# Mutating a minibinder against a Streptomyces TetR/AcrR family protein

The target was a TetR/AcrR family transcriptional regulator C-terminal domain-containing protein from Streptomyces.

Target sequence: MLSVARALRRRLRDHPHLVALVHERGLTDRMFLPAQRVLAREAHAAGLRGERAAEFVRAVQFQVVGHVLVERNRERAPAQHPAQEELRDAVSAGDDPALARALARPVDTERLFTTAVGALVRALLAPREEHPGADGRPGSR

Starting minibinder: GLTEELDEILNNPDLSPDEIDDEVFDFIKDLGEEEIEPLLEIFFKYLQEPILKNFEDDDDDDDDD

Predicted complex (target, then binder):
């Protein structure tokens, strides 16, 4: 599952203008239909069905497309990134200068994507408490 | 026509992936929805097929029809 998402991100990263155009024209879902088919088979192989399988497919699609678009924008406009001083004023107004320094550094986008999608997939595949009305167990934690 | 022009860009051996991305973008950025519609399958396939074929089921030559 994670390998499909990583491979798709890398491919789409090679064509950032096309992905952005597809997104701007509202064609992202149509573009992703072949990938949705593969992701649905992966969800089924992992035991997901119905609404949970759909949630998995959509969540992975959104992460792949969202990361590609955001990463492209950061690469094409590096001069628009806030300086550390600006970040300190905006996000560290209390006592977290380490956050401002970290946010000012370049992003390891491949690592971030792998971490984020890995966590997402684990959460979507984990057994979870169903919608409260469905199983009739109130107040369970 | 338009489909042949797109195929020439996508299959041009002298273009890198970045150059293909720019050329296709310039080619289609001004097209309307009716003009772009017949091109969608071609460039969606270009974007994804090289990757997805490694993850697709190989039973497509196993036909009952």

Every structure and every verdict on binding here came from computation, and none from experiment.

## D21K/F44I

We began with D21K/F44I, and predicted affinity was lower. In the parent, the starting design, Asp21 hydrogen-bonded to the target's His17 and to the backbone of His17 and Leu18, while Phe44 packed against the target's Arg30 and Met31. The variant could not be placed reliably on the target. A carboxylate can accept hydrogen bonds from backbone amides and lysine cannot, which offered one explanation, though the two mutations could not be separated.

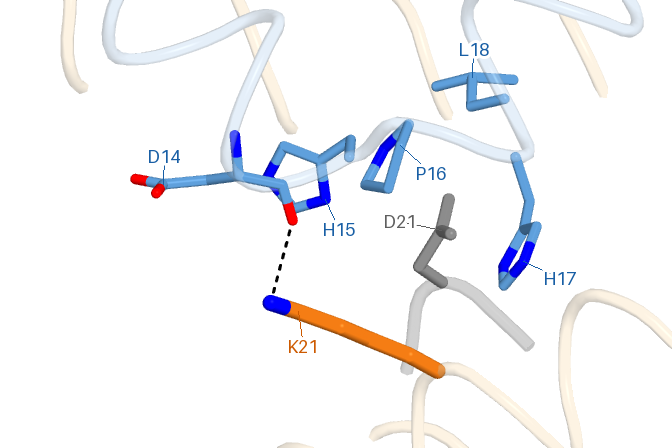
D21K is shown beside target residues Asp14 to Leu18, with the old side chain in gray, the new one in orange and the target's residues in blue. These views use one predicted model apiece and draw its polar contacts as dashes; the text follows the consensus of the predictions, so the two can differ.

## I28M/I36V

With I28M/I36V, predicted affinity stayed about where it was. Met28, in the binder's second helix, did what isoleucine had done, packing on the target's Leu21 and hydrogen-bonding to Arg25 through its backbone. In the third helix, the shorter Val36 only grazed that arginine, and the binder's Leu52 lost touch with the target's Leu8. These contacts seemed to have some slack. The parent was kept.

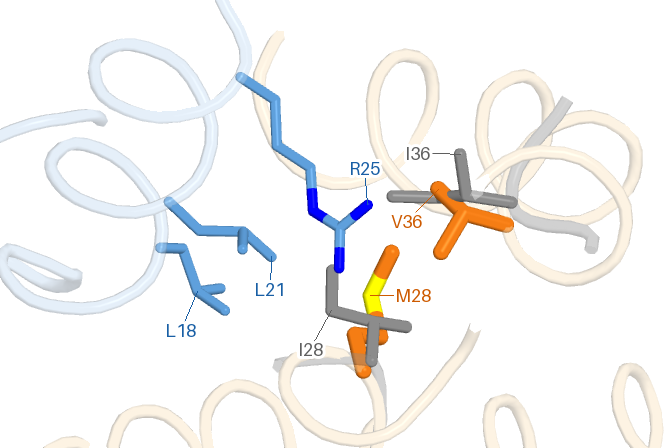
I28M and I36V are shown with the target's Leu18, Leu21 and Arg25.

## F44L/Y46E/L52F

The model judged F44L/Y46E/L52F less likely to bind. All three positions lay in the third helix. Phe44 had covered the target's Arg30 and Met31, Tyr46 had both packed against and hydrogen-bonded to the target's His15, and Leu52 had rested on the target's Leu8, Pro34, Ala35 and Val38. No convincing complex emerged. Trading an aromatic ring for a charge could have cost packing, and the larger Phe52 could have crowded its site, but the cause remained open.

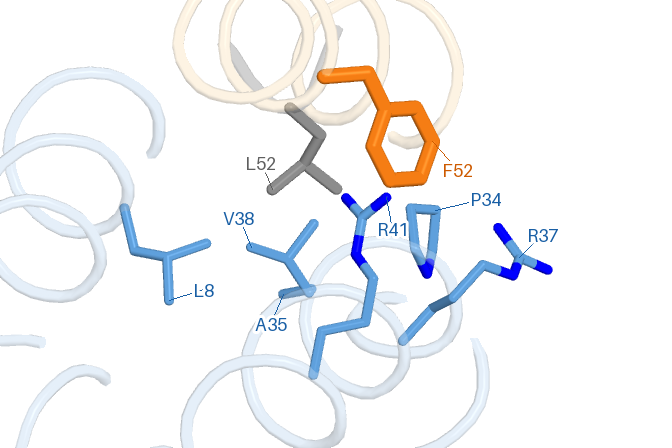
L52F appears among the target's Leu8, Pro34, Ala35, Arg37, Val38 and Arg41.

## V24A/L47E/D57Y

V24A/L47E/D57Y was expected to hurt binding. In the parent, Val24 touched the target's Leu18, Leu47 nestled against the target's Leu12, His15 and Met31, and Asp57, in the tail, formed a salt bridge with the target's Arg41. The variant's position on the target was uncertain. Glu47 was a natural suspect, since stripping water from a carboxylate to set it among greasy side chains is costly, although the other mutations could have contributed.

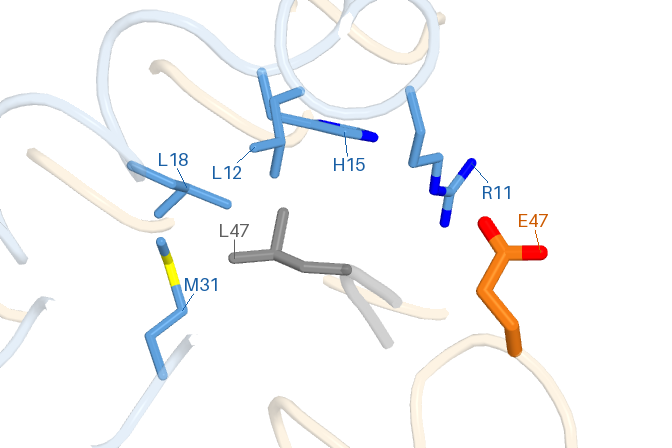
L47E, with the variant laid onto the parent's pose, is shown near the target's Arg11, Leu12, His15, Leu18 and Met31.

## F43I/P50V/I51L

For F43I/P50V/I51L, predicted affinity was far higher, and the variant became the parent. The binder shifted on the target. Phe43 had packed on the target's Val22, whereas Ile43 met Leu18. Pro50 had hardly reached the target's Arg11, whereas Val50 packed on Arg11 and His15 and made a backbone hydrogen bond to the arginine. Ile51 had lain against the target's Ala7, Leu8 and Arg11, whereas Leu51 reached the hydrophobic cluster of Leu12, Met31 and Phe32.

The shift had wider effects. The binder's Glu33 gained a salt bridge to the target's Arg25, and its Leu40 gained packing on Leu21 and Arg25. Meanwhile, binder residues 28 and 29 gave up their backbone bonds to that arginine, and the binder's Phe25 left Leu21.

Why might this have helped? Proline lacks the amide hydrogen that a helix needs, so replacing it may have let the third helix settle, with leucine fitting the cluster better. The credit, however, belonged to the three mutations together.

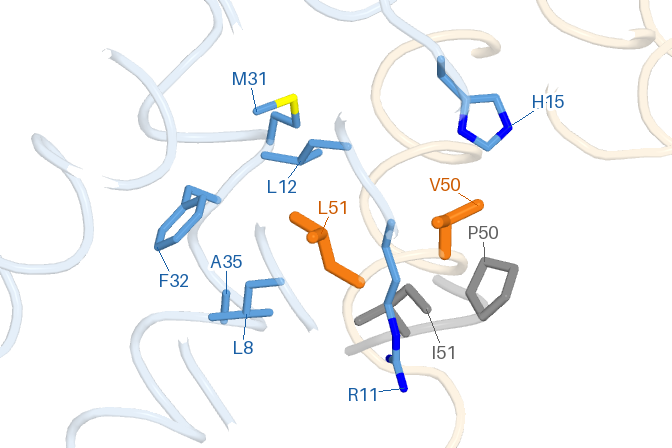
I51L and P50V, with the old binder laid onto the new pose, are shown with the target's Leu8, Arg11, Leu12, His15, Met31, Phe32 and Ala35.

## L51R/F55L/E56A

Next came L51R/F55L/E56A, which the model found far less likely to bind. It produced no dependable pose. Arginine brought a charge to where Leu51 had met the target's Leu12, Met31 and Phe32. Leucine offered less surface than Phe55, which had spanned the target's Val4, Ala7, Leu8, Arg11 and Val38. Since Glu56 had made no lasting contact, the two hydrophobic positions were the likelier source of the loss.

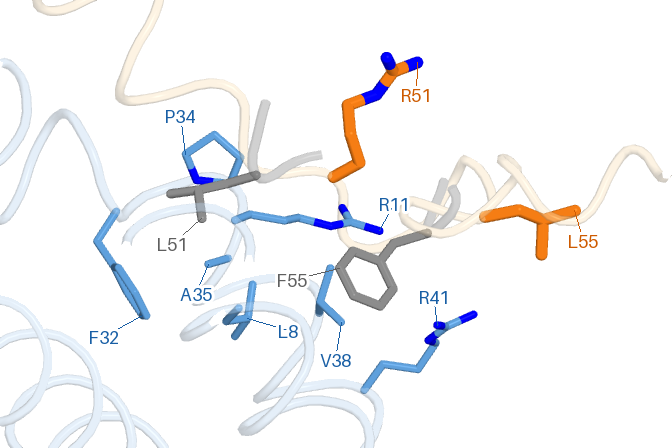
F55L and L51R, with the variant laid onto the parent's pose, are shown near the target's Leu8, Arg11, Phe32, Pro34, Ala35 and Val38.

## F25M/L40A/L51P

Predicted affinity fell sharply with F25M/L40A/L51P. The binder moved, and Met25 touched the target's Leu21 where phenylalanine had touched His17. Leu40 had covered the target's Leu21, Arg25 and Leu27, but alanine merely brushed Leu27. Pro51 packed on the target's Arg11, having left the cluster around Met31.

A few contacts appeared elsewhere, but the binder's Asp21 lost a hydrogen bond to the target's His17, and its Leu47 lost the target's Val19 and Val22. Thinner packing and a proline within the helix were both plausible causes.

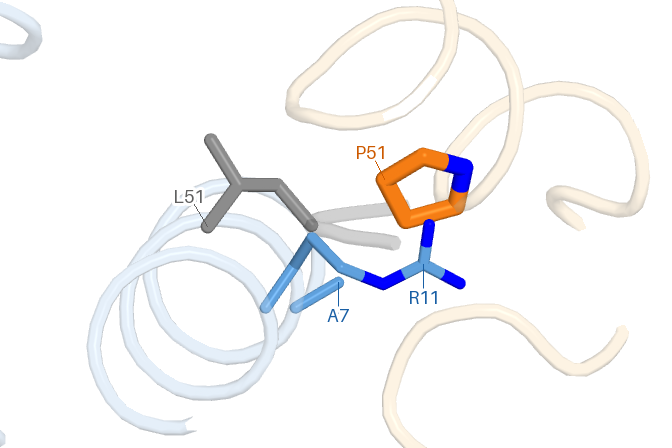
L51P, with the old binder laid onto the new pose, is shown with the target's Ala7 and Arg11.

## D21Q/Q48I/F55T

D21Q/Q48I/F55T was expected to hurt badly. The model could not settle on a complex. Gln21 was longer than aspartate and lacked its charge, which probably suited the backbone of the target's His17 and Leu18 poorly. Ile48 had no side-chain amide to reproduce the hydrogen bond from Gln48 to the backbone of the target's Arg30. And Thr55 was small and polar where a ring had covered the target's Val4, Leu8 and Val38. Any of these could have mattered.

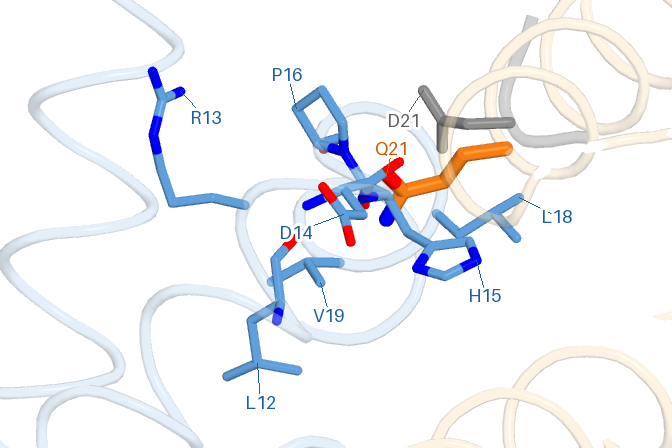
D21Q, with the variant laid onto the parent's pose, is shown near the target's Asp14, His15, Pro16, Leu18 and Val19.

## E33H/V50L

E33H/V50L had a lower predicted affinity than the parent. Glu33 had formed a salt bridge with the target's Arg25, which the mostly neutral histidine scarcely touched. Leu50 kept valine's packing on the target's His15, but lost both the packing and the backbone hydrogen bond with Arg11. Each mutation thus loosened a hold on a target arginine, and either could have explained the decline.

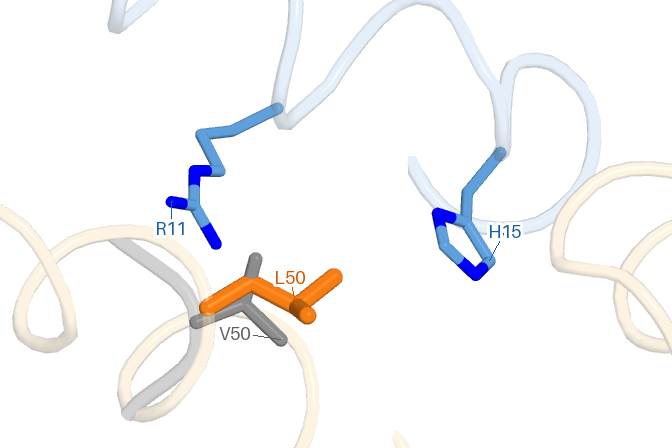
V50L is shown with the target's Arg11 and His15.

## D21E/Y46W/F55Q

By the model, D21E/Y46W/F55Q was much less likely to bind. No trustworthy pose was found. Glutamate preserved the charge of Asp21 but added a carbon, perhaps overshooting the backbone of the target's His17 and Leu18. Tryptophan was bulkier than Tyr46 and lacked its hydroxyl, at a site where tyrosine had hydrogen-bonded to the target's His15. Gln55 put a polar amide on the largely nonpolar patch that phenylalanine had occupied. Again, the blame could not be divided.

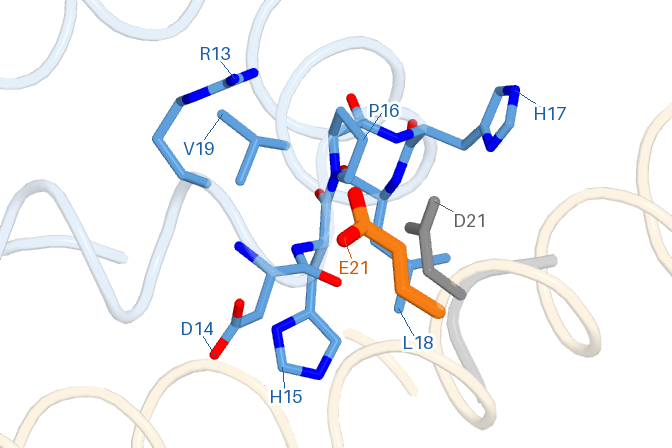
D21E, with the variant laid onto the parent's pose, is shown beside target residues Arg13 to Val19.

## L31F/N54V

L31F/N54V was expected to help, and it was carried forward as the new parent. Binder position 31, in a loop, made no steady contact as either leucine or phenylalanine. The visible change was in the third helix, where Asn54 had only skimmed the target's Arg11 and Val54 packed on Ala7, Leu8 and Arg11. The neighboring Phe55 also picked up the target's Ala35.

An arginine has a nonpolar stem, and valine could cover it along with the adjacent alanine and leucine. That made Val54 the likelier contributor, though it was never tested alone.

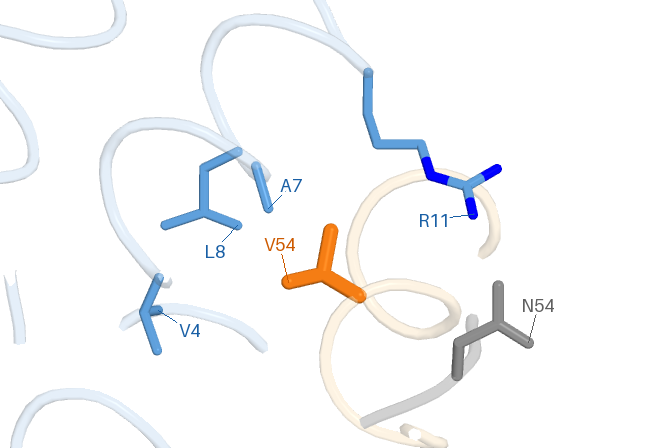
N54V, with the old binder laid onto the new pose, is shown with the target's Val4, Ala7, Leu8 and Arg11.

## D18S/F25M/D63E

D18S/F25M/D63E made little difference to predicted affinity, so the parent stayed. Ser18, like the aspartate before it, lay just within reach of the target's Asp14. Met25 retained phenylalanine's contact with the target's His17, and position 63 in the tail remained unengaged. The binder's Ile20 gained the target's His15, while its Asp21 lost contact with Pro16 and a hydrogen bond to His17, yet kept its bonds to the target's backbone. Methionine therefore seemed tolerable at 25, suggesting that L40A or L51P had driven the earlier drop.

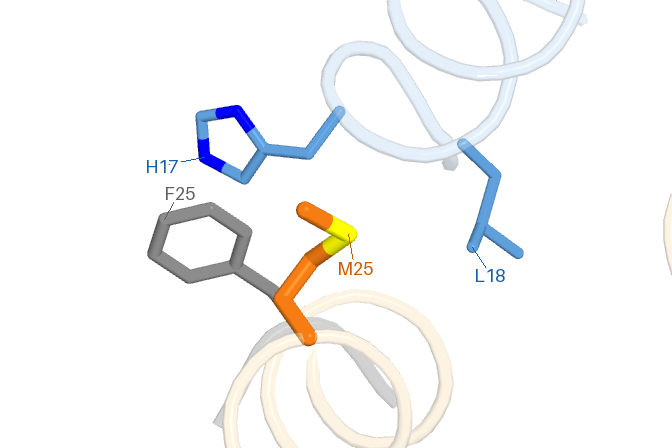
F25M is shown with the target's His17 and Leu18.

## D21Y/I28F/F55M

With D21Y/I28F/F55M, predicted affinity was far lower. The binder no longer had a well-defined place on the target. Tyrosine put a large ring where the compact Asp21 had hydrogen-bonded to the target's His17 and Leu18. Phe28 added bulk where isoleucine had only brushed the target's Leu21. Met55 remained hydrophobic, but may not have matched the broad, rigid face that phenylalanine presented to the target's Val4, Leu8, Ala35 and Val38.

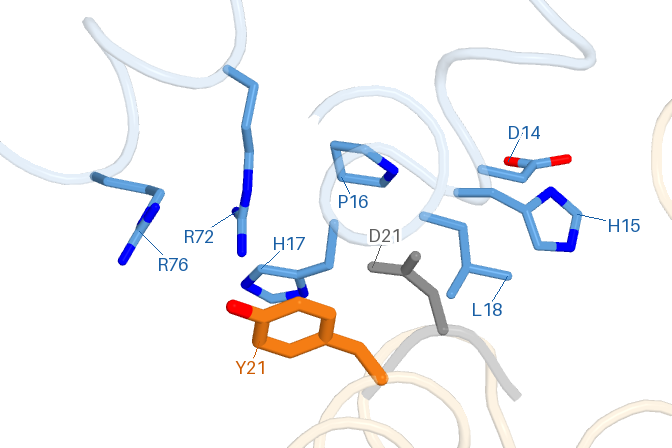
D21Y, with the variant laid onto the parent's pose, is shown near the target's Asp14 to Leu18, Arg72 and Arg76.

## D21E/I43T

The pair D21E/I43T was also expected to hurt severely. Here the pose became unreliable even with Phe55 intact. Both mutations bore on the same part of the target: Asp21 had bonded to the backbone of Leu18, and Ile43 had packed on that leucine. Threonine kept isoleucine's branching but was smaller and polar. This second loss with Glu21 suggested that charge alone was insufficient there, although Thr43 could also have been responsible.

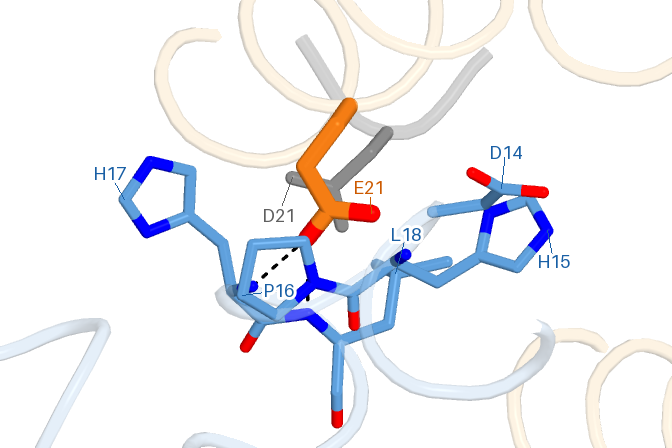
D21E is shown with the target's Asp14, His15, Pro16, His17 and Leu18.

## I28R/L40F/L51M

I28R/L40F/L51M left the binder far less likely to bind, according to the model. Yet Arg28 packed on the target's Leu21, which isoleucine had hardly touched. Phe40 kept leucine's partners and added the target's Val22, though the binder's Leu47 lost that valine. Met51 met the same target residues as Leu51: Leu8, Leu12, Met31 and Phe32. The contacts did not explain so large a drop, a reminder that touching the same residues need not mean fitting them equally well.

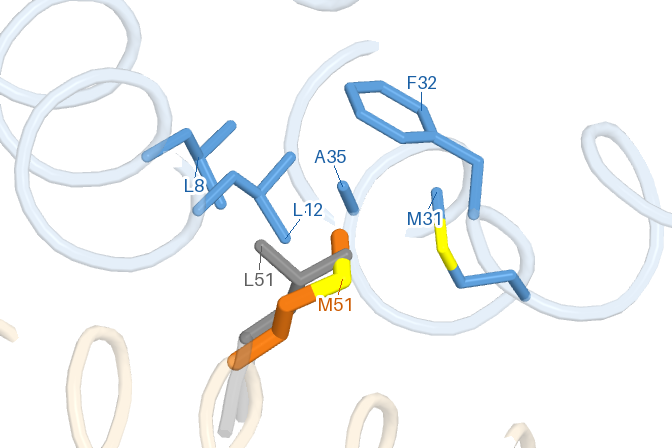
L51M appears among the target's Leu8, Leu12, Met31, Phe32 and Ala35.

## G1S/F44V/D57G

Predicted affinity rose with G1S/F44V/D57G, and this variant replaced the parent. Positions 1 and 57 had no stable target contact before or after, the starting salt bridge from Asp57 having already gone. Val44 kept phenylalanine's packing on the target's Val22, Leu27 and Arg30, and gave up Met31.

Evidently the ring was dispensable in this pose, but the contacts did not explain the gain. Isoleucine and leucine at 44 had appeared in losing variants, though with other mutations and before the pose shifted, so they established no simple rule about size.

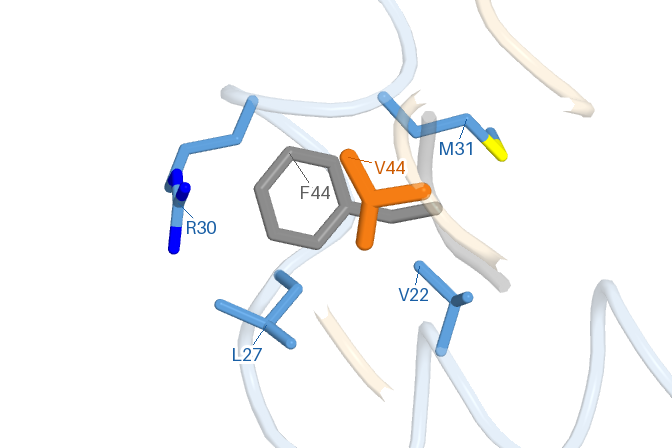
F44V is shown with the target's Val22, Leu27, Arg30 and Met31.

## What this target wanted from a binder

That last variant was the best overall, with a confidently modelled interface and a far higher predicted affinity than the start. It carried G1S/L31F/F43I/F44V/P50V/I51L/N54V/D57G.

Final minibinder: SLTEELDEILNNPDLSPDEIDDEVFDFIKDFGEEEIEPLLEIIVKYLQEVLLKVFEGDDDDDDDD

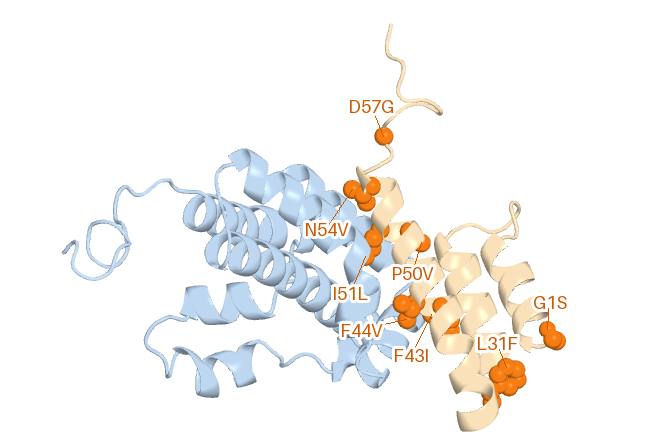
The whole final complex is shown with the target in pale blue, the binder in pale orange and the side chains that differ from the start as orange spheres.

The predictions favored a hydrophobic face along the binder's third helix. Leu47 and Leu51 formed its center, both against the target's Met31, with Leu51 also reaching Leu8, Leu12 and Phe32. At one end, Phe55 covered the target's Val4, Leu8, Ala35 and Val38, and the small, branched Val50 and Val54 lay against the target's Arg11. At the other, the aliphatic Leu40, Ile43 and Val44 covered the target's surface from Leu18 to Arg30.

Around that face, the predictions favored a few well-placed polar groups: the short carboxylate of Asp21 at the backbone of the target's His17 and Leu18, Glu33 opposite the target's Arg25, Tyr46 at the target's His15, and Gln48 at the backbone of the target's Arg30.

They disfavored charge at binder positions 47 and 51, proline at 50 or 51, and replacing Asp21 or Phe55, even with close relatives. Variants with alanine or phenylalanine at 40 also fared much worse. Because mutations always came in groups, each of these preferences was an inference, best supported at 21, 51 and 55, where the pattern recurred.